Substitutions in an antibody Fv modelled against a CheW-like protein

The target was a CheW-like domain-containing protein from Pseudomonadota, possibly a single domain of it: MLRELITFEVEGQVFGLDIMAIREIRAWSPTTRLPRVPSYVAGVVNLRGTVLPVIDLGARLGWRETEATPRHAIIVTQQGQRKRRRKAALLPAPE

The starting Fv, numbered sequentially along each chain, was: VH: QVQLVQSGAEVKKPGASVKVSCKASGYISTYGHIHWVRQAPGQGLEWMGEIFLLNGSTNYNEKFKSRVTMTRDTSTSTVYMELSSLRSEDTAVYYCARDLYNRGMDLWGQGTTVTVSS VL: DIQMTQSPSSLSASVGDRVTITCRASQGISHELAWYQQKPGKAPKLLIYSASSLATGVPSRFSGSGSGTDFTFTISSLQPEDIATYYCQQSFSLPLTFGQGTKLEIK

Every structure and binding outcome here came from prediction, and nothing was measured.

Mutant 1, VH p.Tyr31Pro + VL p.Ser91Phe + VL p.Leu96Asp, was predicted to bind worse than the starting design, which remained the incumbent. VH Tyr31 had rested on target Ile25 and Pro94 and hydrogen-bonded to the Pro94 backbone, which proline cannot do. Both VL residues had only grazed target Arg48. The mutant could not be placed reliably, so its new contacts were unknown.

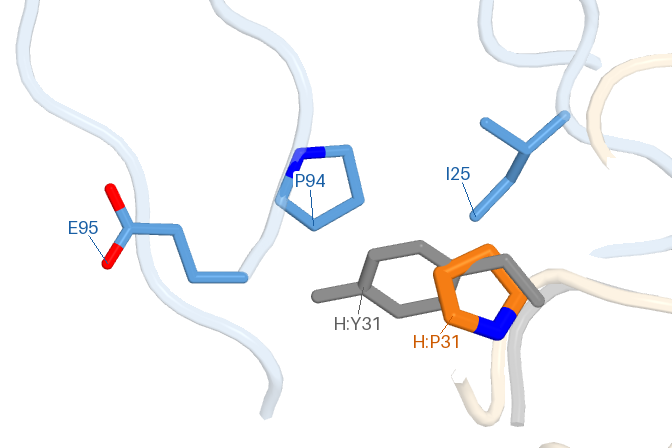
VH p.Tyr31Pro is shown with target Ile25, Pro94 and Glu95, the old side chain in gray, the new in orange and the target in blue. Here and below, any dashes link polar atoms that lie close in one sampled model; the discussion ignores those that don't recur across predictions.

Mutant 2, VH p.Tyr31Arg + VH p.Leu54Val + VL p.Phe92Leu, was less likely to bind, by the model, and was dropped. VH Leu54 had lain against hydrophobic target Ile6, Ile19 and Ile22. VL Phe92 had covered target Asn46 and Gly49, with a backbone hydrogen bond to Gly49. Smaller side chains may have loosened both patches, though no dependable complex emerged.

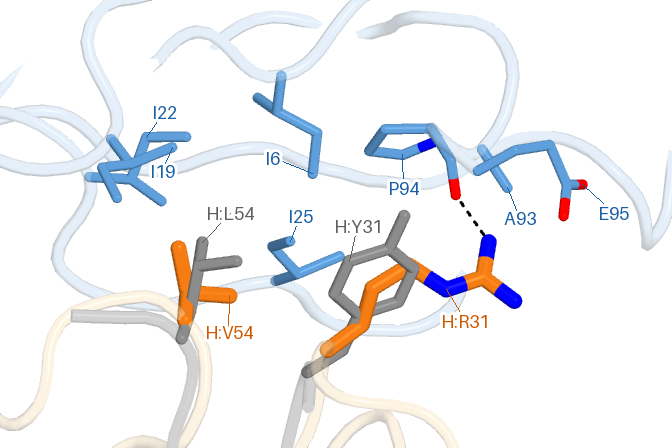
VH p.Tyr31Arg + VH p.Leu54Val is shown with target Ile6, Ile19, Ile22, Ile25 and Pro94.

Mutant 3, VH p.Glu50Asp + VH p.Leu54His + VH p.Asn102Ile, was predicted to bind far worse and was discarded. VH Glu50 had formed a salt bridge with target Arg48, and VH Asn102 had leaned on target Arg26. Aspartate has less reach, and polar histidine may suit the target's isoleucines poorly, but the uncertain placement left both ideas unconfirmed.

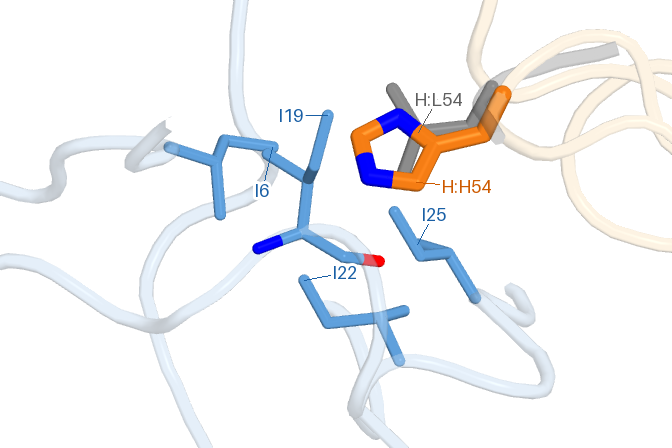
VH p.Leu54His is shown with target Ile6, Ile19, Ile22 and Ile25.

Mutant 4, VH p.Asn55Asp + VL p.Phe92Leu, was much less likely to bind, by the model, and was set aside. VH Asn55 had hydrogen-bonded to the backbone of target Ile19 and Ile22 and touched Met20. Aspartate lacks the amide donor and adds a charge, a plausible cost alongside the lost VL ring. The model settled on no clear arrangement.

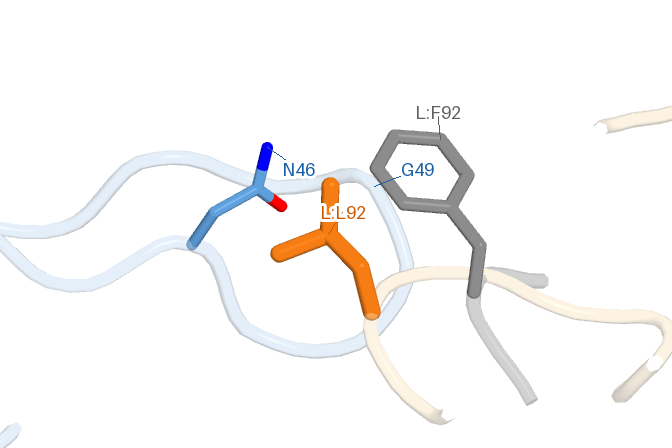
VL p.Phe92Leu is shown with target Asn46 and Gly49.

For mutant 5, VH p.His33Glu + VL p.Phe92Thr + VL p.Ser93Asp, the prediction was worse binding, and the incumbent stayed. VH His33 had brushed target Arg23, and VL Ser93 target Arg48. Acids near arginines can be attractive, but no trustworthy complex formed, perhaps because threonine covered less of target Asn46 and Gly49 than the ring had.

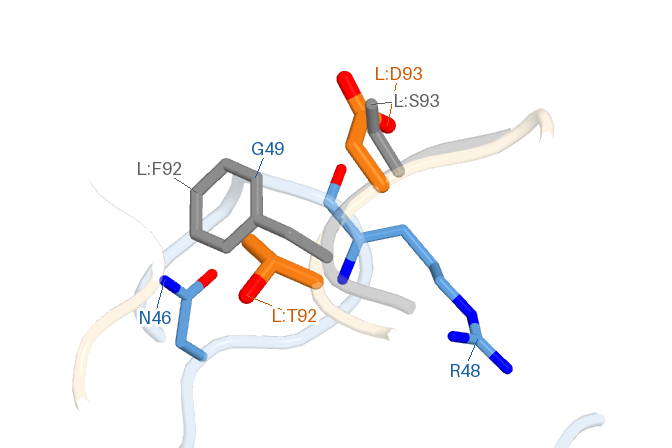
VL p.Phe92Thr + VL p.Ser93Asp is shown with target Asn46, Arg48 and Gly49.

Mutant 6, VH p.Tyr31Arg + VH p.Ser57Thr, was predicted to bind about as well as the incumbent and was not adopted. VH Arg31 lay along target Ile6, Ile25 and Glu95 and hydrogen-bonded to the backbone of Pro94 and Glu95. VH Thr57, like serine, hardly reached target Arg23. Arginine apparently could replace tyrosine, which cast suspicion on the other substitutions in mutant 2.

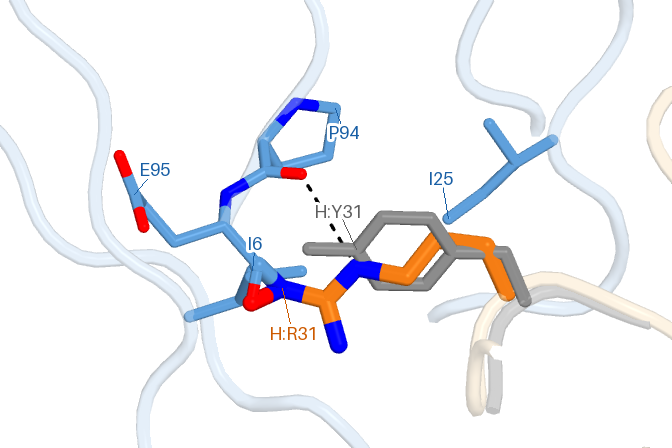
VH p.Tyr31Arg is shown with target Ile6, Ile25, Pro94 and Glu95.

Mutant 7, VH p.Tyr31Phe + VH p.Asn102Pro + VL p.Leu94Arg, was predicted to bind much worse and was rejected. Its position on the target was unresolved. Phenylalanine lacks the hydrogen-bonding hydroxyl, proline could distort the VH loop beside target Arg26, and VL Arg94 put a positive charge where leucine had contacted target Arg48. Any of these might have hurt.

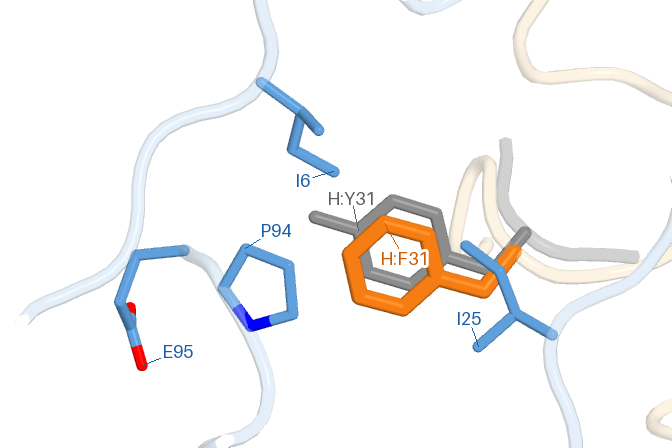
VH p.Tyr31Phe is shown with target Ile6, Ile25, Pro94 and Glu95.

Mutant 8, VH p.Phe52Gln + VL p.Phe92Val, was far less likely to bind, by the model, and went no further. VH Phe52 had spread across target Ile22, Arg23 and Ile25. Losing that ring together with the VL ring over target Asn46 and Gly49 probably removed much nonpolar contact, although the complex was too uncertain to inspect.

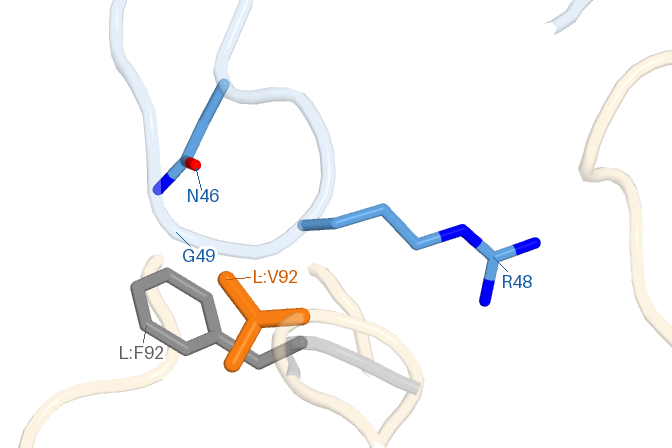
VL p.Phe92Val is shown with target Asn46, Arg48 and Gly49.

Mutant 9, VL p.Ser91Asp + VL p.Leu94Tyr, left predicted binding essentially unchanged, so the incumbent stood. VL Asp91 turned a glancing contact with target Arg48 into a salt bridge and a hydrogen bond from its own backbone, while VL Tyr94 leaned on Arg48 as leucine had. VH Glu50 lost its bridge, so one acid seemingly just replaced another.

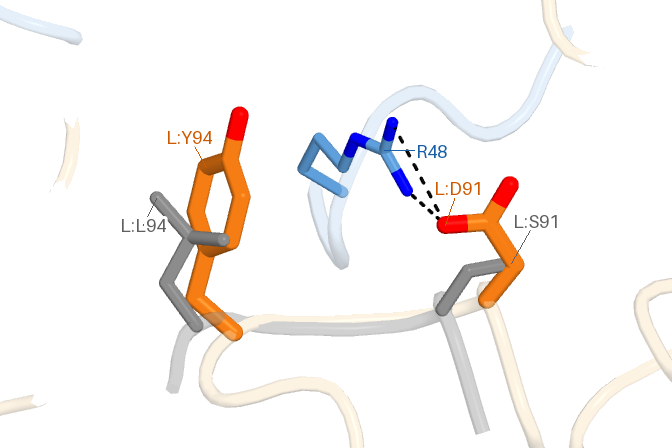
VL p.Ser91Asp + VL p.Leu94Tyr is shown with target Arg48.

Mutant 10, VH p.Tyr31Ser + VH p.Ser57Arg, was predicted to bind better and became the incumbent. VH Ser31 kept contact with target Ile25 but gave up Pro94, and VH Tyr27 gained a hydrogen bond to target Glu95. VH Arg57 reached the backbone of target Met20 with a hydrogen bond and lay against Arg23. These gains may have outweighed the repulsion between the arginines.

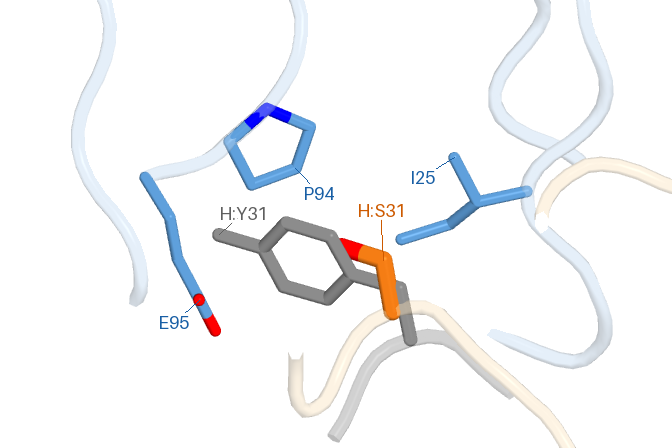
VH p.Tyr31Ser is shown with target Ile25, Pro94 and Glu95.

Mutant 11, VH p.Asn55Gly + VL p.Leu94Tyr, was about as likely to bind as the incumbent, by the model, and was not kept. VH Gly55 lost the backbone hydrogen bonds to target Ile19 and Ile22 and only skimmed Met20, while VL Tyr94 stayed on target Arg48. New hydrogen bonds, from VH Ser31 to target Glu95 and from VH Asn102 and the VL Ser91 backbone to Arg48, may have compensated. The asparagine thus looked dispensable here.

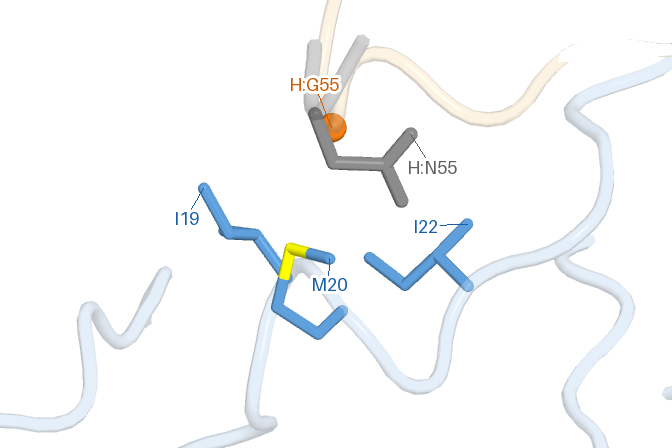
VH p.Asn55Gly is shown with target Ile19, Met20 and Ile22.

Mutant 12, VH p.Glu50Lys + VH p.Leu54Val, was predicted to bind worse and was dropped. Charge reversal removed the salt bridge to target Arg48, leaving VH Lys50 without a stable partner. The shorter VH Val54 reached target Ile19 but no longer Ile22. Contacts with target Arg26 and Gly49 also slipped, suggesting a wider loosening.

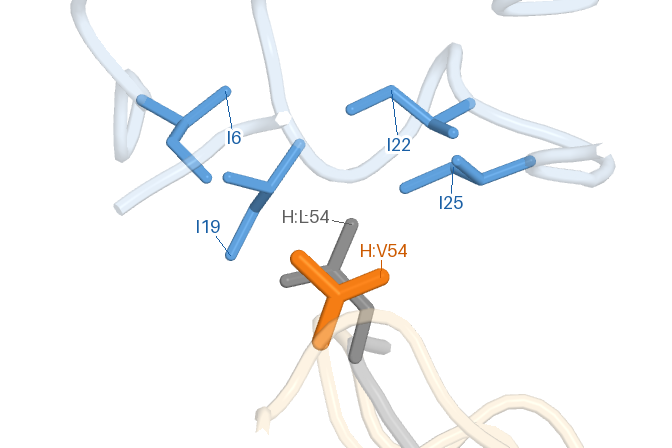
VH p.Leu54Val is shown with target Ile6, Ile19, Ile22 and Ile25.

Mutant 13, VH p.Thr30Arg + VL p.Ser93Asn + VL p.Leu94Phe, was more likely to bind, by the model, and took over as incumbent. VH Arg30 traded threonine's hydrogen bonds with target Glu95 for a salt bridge to Glu4. VL Asn93 pressed more closely on target Arg48, VL Phe94 lay against it, and the VL Ser91 backbone hydrogen-bonded to it. VH Glu50 lost its bridge, so enclosing Arg48 may have been an adequate alternative.

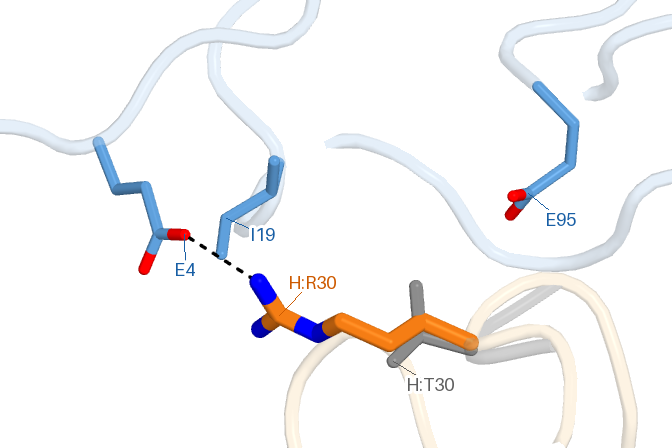
VH p.Thr30Arg is shown with target Glu4, Ile19 and Glu95.

Mutant 14, VH p.Leu54Ser + VL p.Glu32Gln + VL p.Ser91Thr, was predicted to bind far worse and was discarded. VL Glu32 had formed a salt bridge with target Arg26 and a hydrogen bond with Asn46. Neutral glutamine cannot keep such a bridge, serine offers the target's isoleucines little surface, and threonine might crowd target Arg48. With no reliable complex, these remained conjectures.

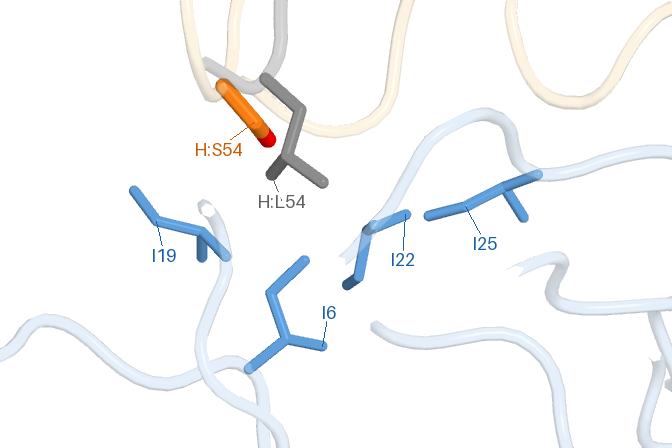
VH p.Leu54Ser is shown with target Ile6, Ile19, Ile22 and Ile25.

Mutant 15, VH p.Arg30Pro + VH p.Tyr101Leu, was less likely to bind, by the model, and the incumbent held. VH Pro30 lost the bridge to target Glu4 and scarcely met Glu95. VH Leu101 preserved tyrosine's contacts with target Ile25, Arg26 and Ala27, including the backbone hydrogen bond to Ala27. The missing bridge was the more visible explanation, though the ring may also have mattered.

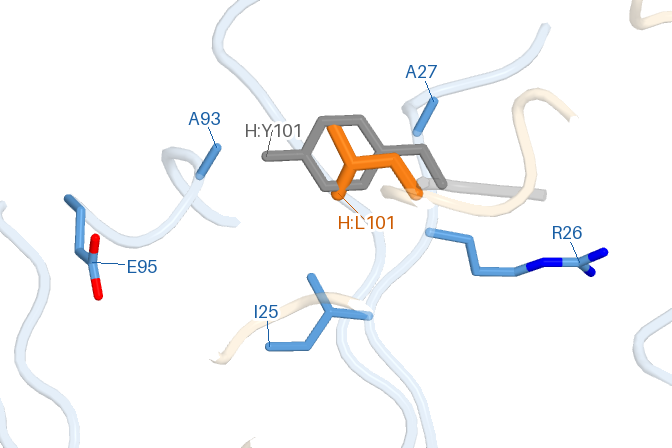
VH p.Tyr101Leu is shown with target Ile25, Arg26, Ala27 and Ala93.

For mutant 16, VH p.Ser31Phe + VH p.Tyr101Phe + VL p.Phe94Leu, predicted binding was worse, and nothing was carried forward. VH Phe31 extended beyond target Ile25 to Ile6, Pro94 and Glu95, while VH Phe101 and VL Leu94 kept their predecessors' partners. The VH Glu50 bridge returned, and hydrogen bonds to target Gly49 appeared. The contacts did not explain the decline.

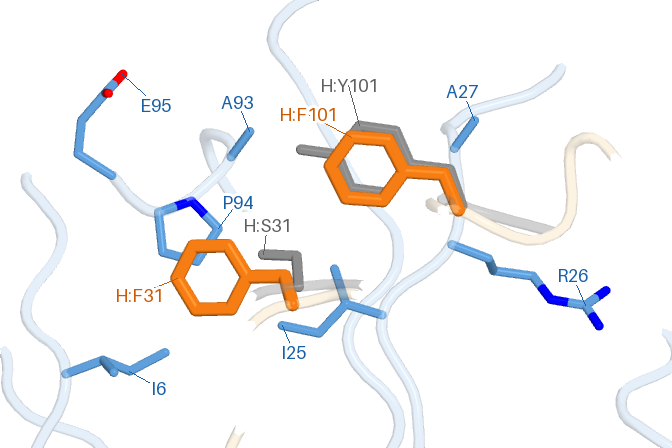
VH p.Ser31Phe + VH p.Tyr101Phe is shown with target Ile6, Ile25, Arg26, Ala27, Pro94 and Glu95.

Mutant 17, VH p.Ser31Thr + VH p.Leu54Tyr, was much less likely to bind, by the model, and was rejected. VH Thr31 stayed on target Ile25, and VH Tyr54 added target Pro94 to leucine's partners. However, VH Arg30 lost its bridge to target Glu4, and VH Tyr101 and Arg103 lost their backbone hydrogen bond and packing, respectively, with target Ala27. The added bulk may have displaced neighboring loops.

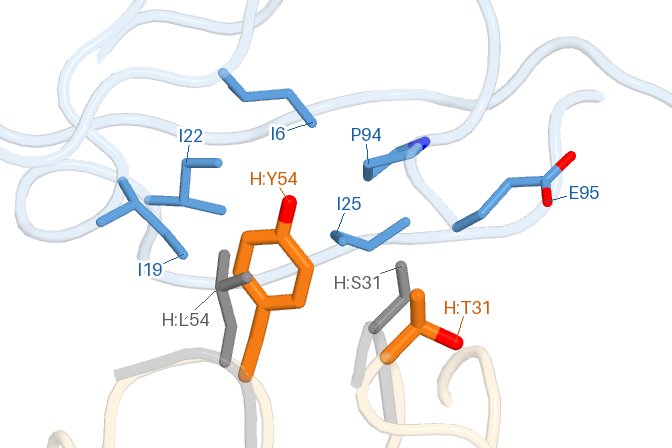
VH p.Ser31Thr + VH p.Leu54Tyr is shown with target Ile6, Ile19, Ile22, Ile25 and Pro94.

Mutant 18, VH p.Tyr101Phe + VL p.Ser30Asp, was predicted to bind better and became the incumbent. VH Phe101 kept tyrosine's contacts and added target Ala93. VL Asp30 hydrogen-bonded to target Asn46, where serine had made no lasting contact. Hydrogen bonds also formed from VH Ser31 to the target Pro94 backbone and from the VL Phe92 backbone to target Arg48, while VH Asn102 left target Arg26. Since VH Phe101 had also appeared in mutant 16, the gain may have depended on VL Asp30 or the combination.

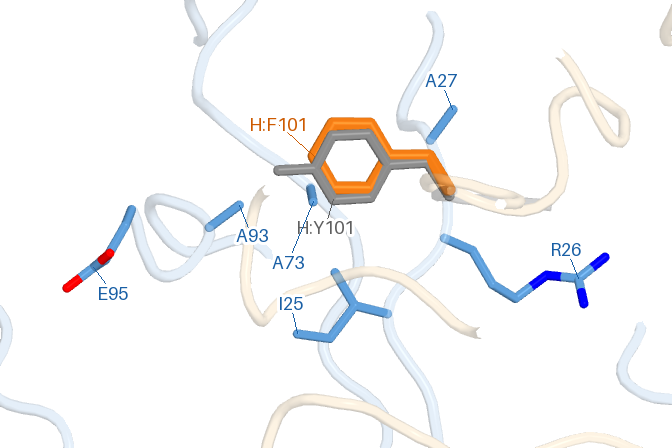
VH p.Tyr101Phe is shown with target Ile25, Arg26, Ala27, Ala73 and Ala93.

Mutant 18 was the best design overall, with a confidently modelled interface and far better predicted binding than the start. It combined the substitutions of mutants 10, 13 and 18: VH: QVQLVQSGAEVKKPGASVKVSCKASGYISRSGHIHWVRQAPGQGLEWMGEIFLLNGRTNYNEKFKSRVTMTRDTSTSTVYMELSSLRSEDTAVYYCARDLFNRGMDLWGQGTTVTVSS VL: DIQMTQSPSSLSASVGDRVTITCRASQGIDHELAWYQQKPGKAPKLLIYSASSLATGVPSRFSGSGSGTDFTFTISSLQPEDIATYYCQQSFNFPLTFGQGTKLEIK

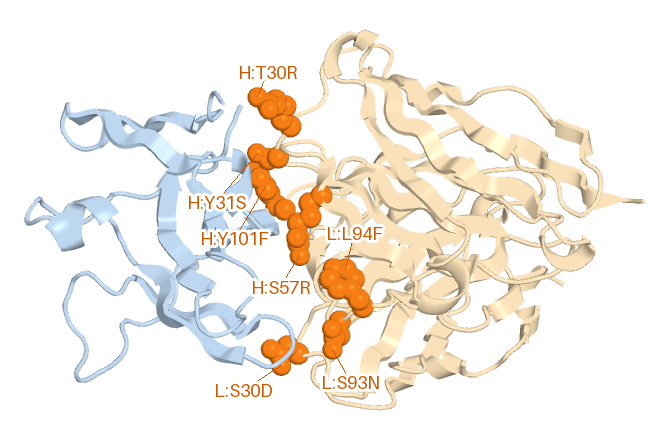
The whole final complex is shown with the target pale blue, the binder pale orange and the side chains that differ from the start as orange spheres.

The predictions favored a hydrophobic center: VH Phe52 on target residues Ile22 to Ile25, VH Leu54 on target Ile19 and Ile22, and VH Phe101 on target Ile25, Arg26, Ala27 and Ala93. They also favored VL Phe92 over target Asn46 and Gly49, with VL Asn93 and Phe94 against target Arg48.

Around these, they favored complementary charges, with VH Arg30 facing target Glu4 and VL Glu32 facing target Arg26. The preferred design also had a small polar serine at VH 31, a long arginine at VH 57 beside target Arg23, and a hydrogen-bond acceptor at VL 30 for target Asn46. VH Asn55 bonded to the target backbone, although glycine was tolerated there.

The predictions argued against replacing VH Leu54 with smaller, polar or bulkier residues, removing the rings at VH 52 or VL 92, neutralizing VL Glu32, placing positive charge at VH 50 or VL 94 near target Arg48, and introducing proline into the contacting VH loops. Every mutant carried several substitutions, so these preferences remained inferences from combinations.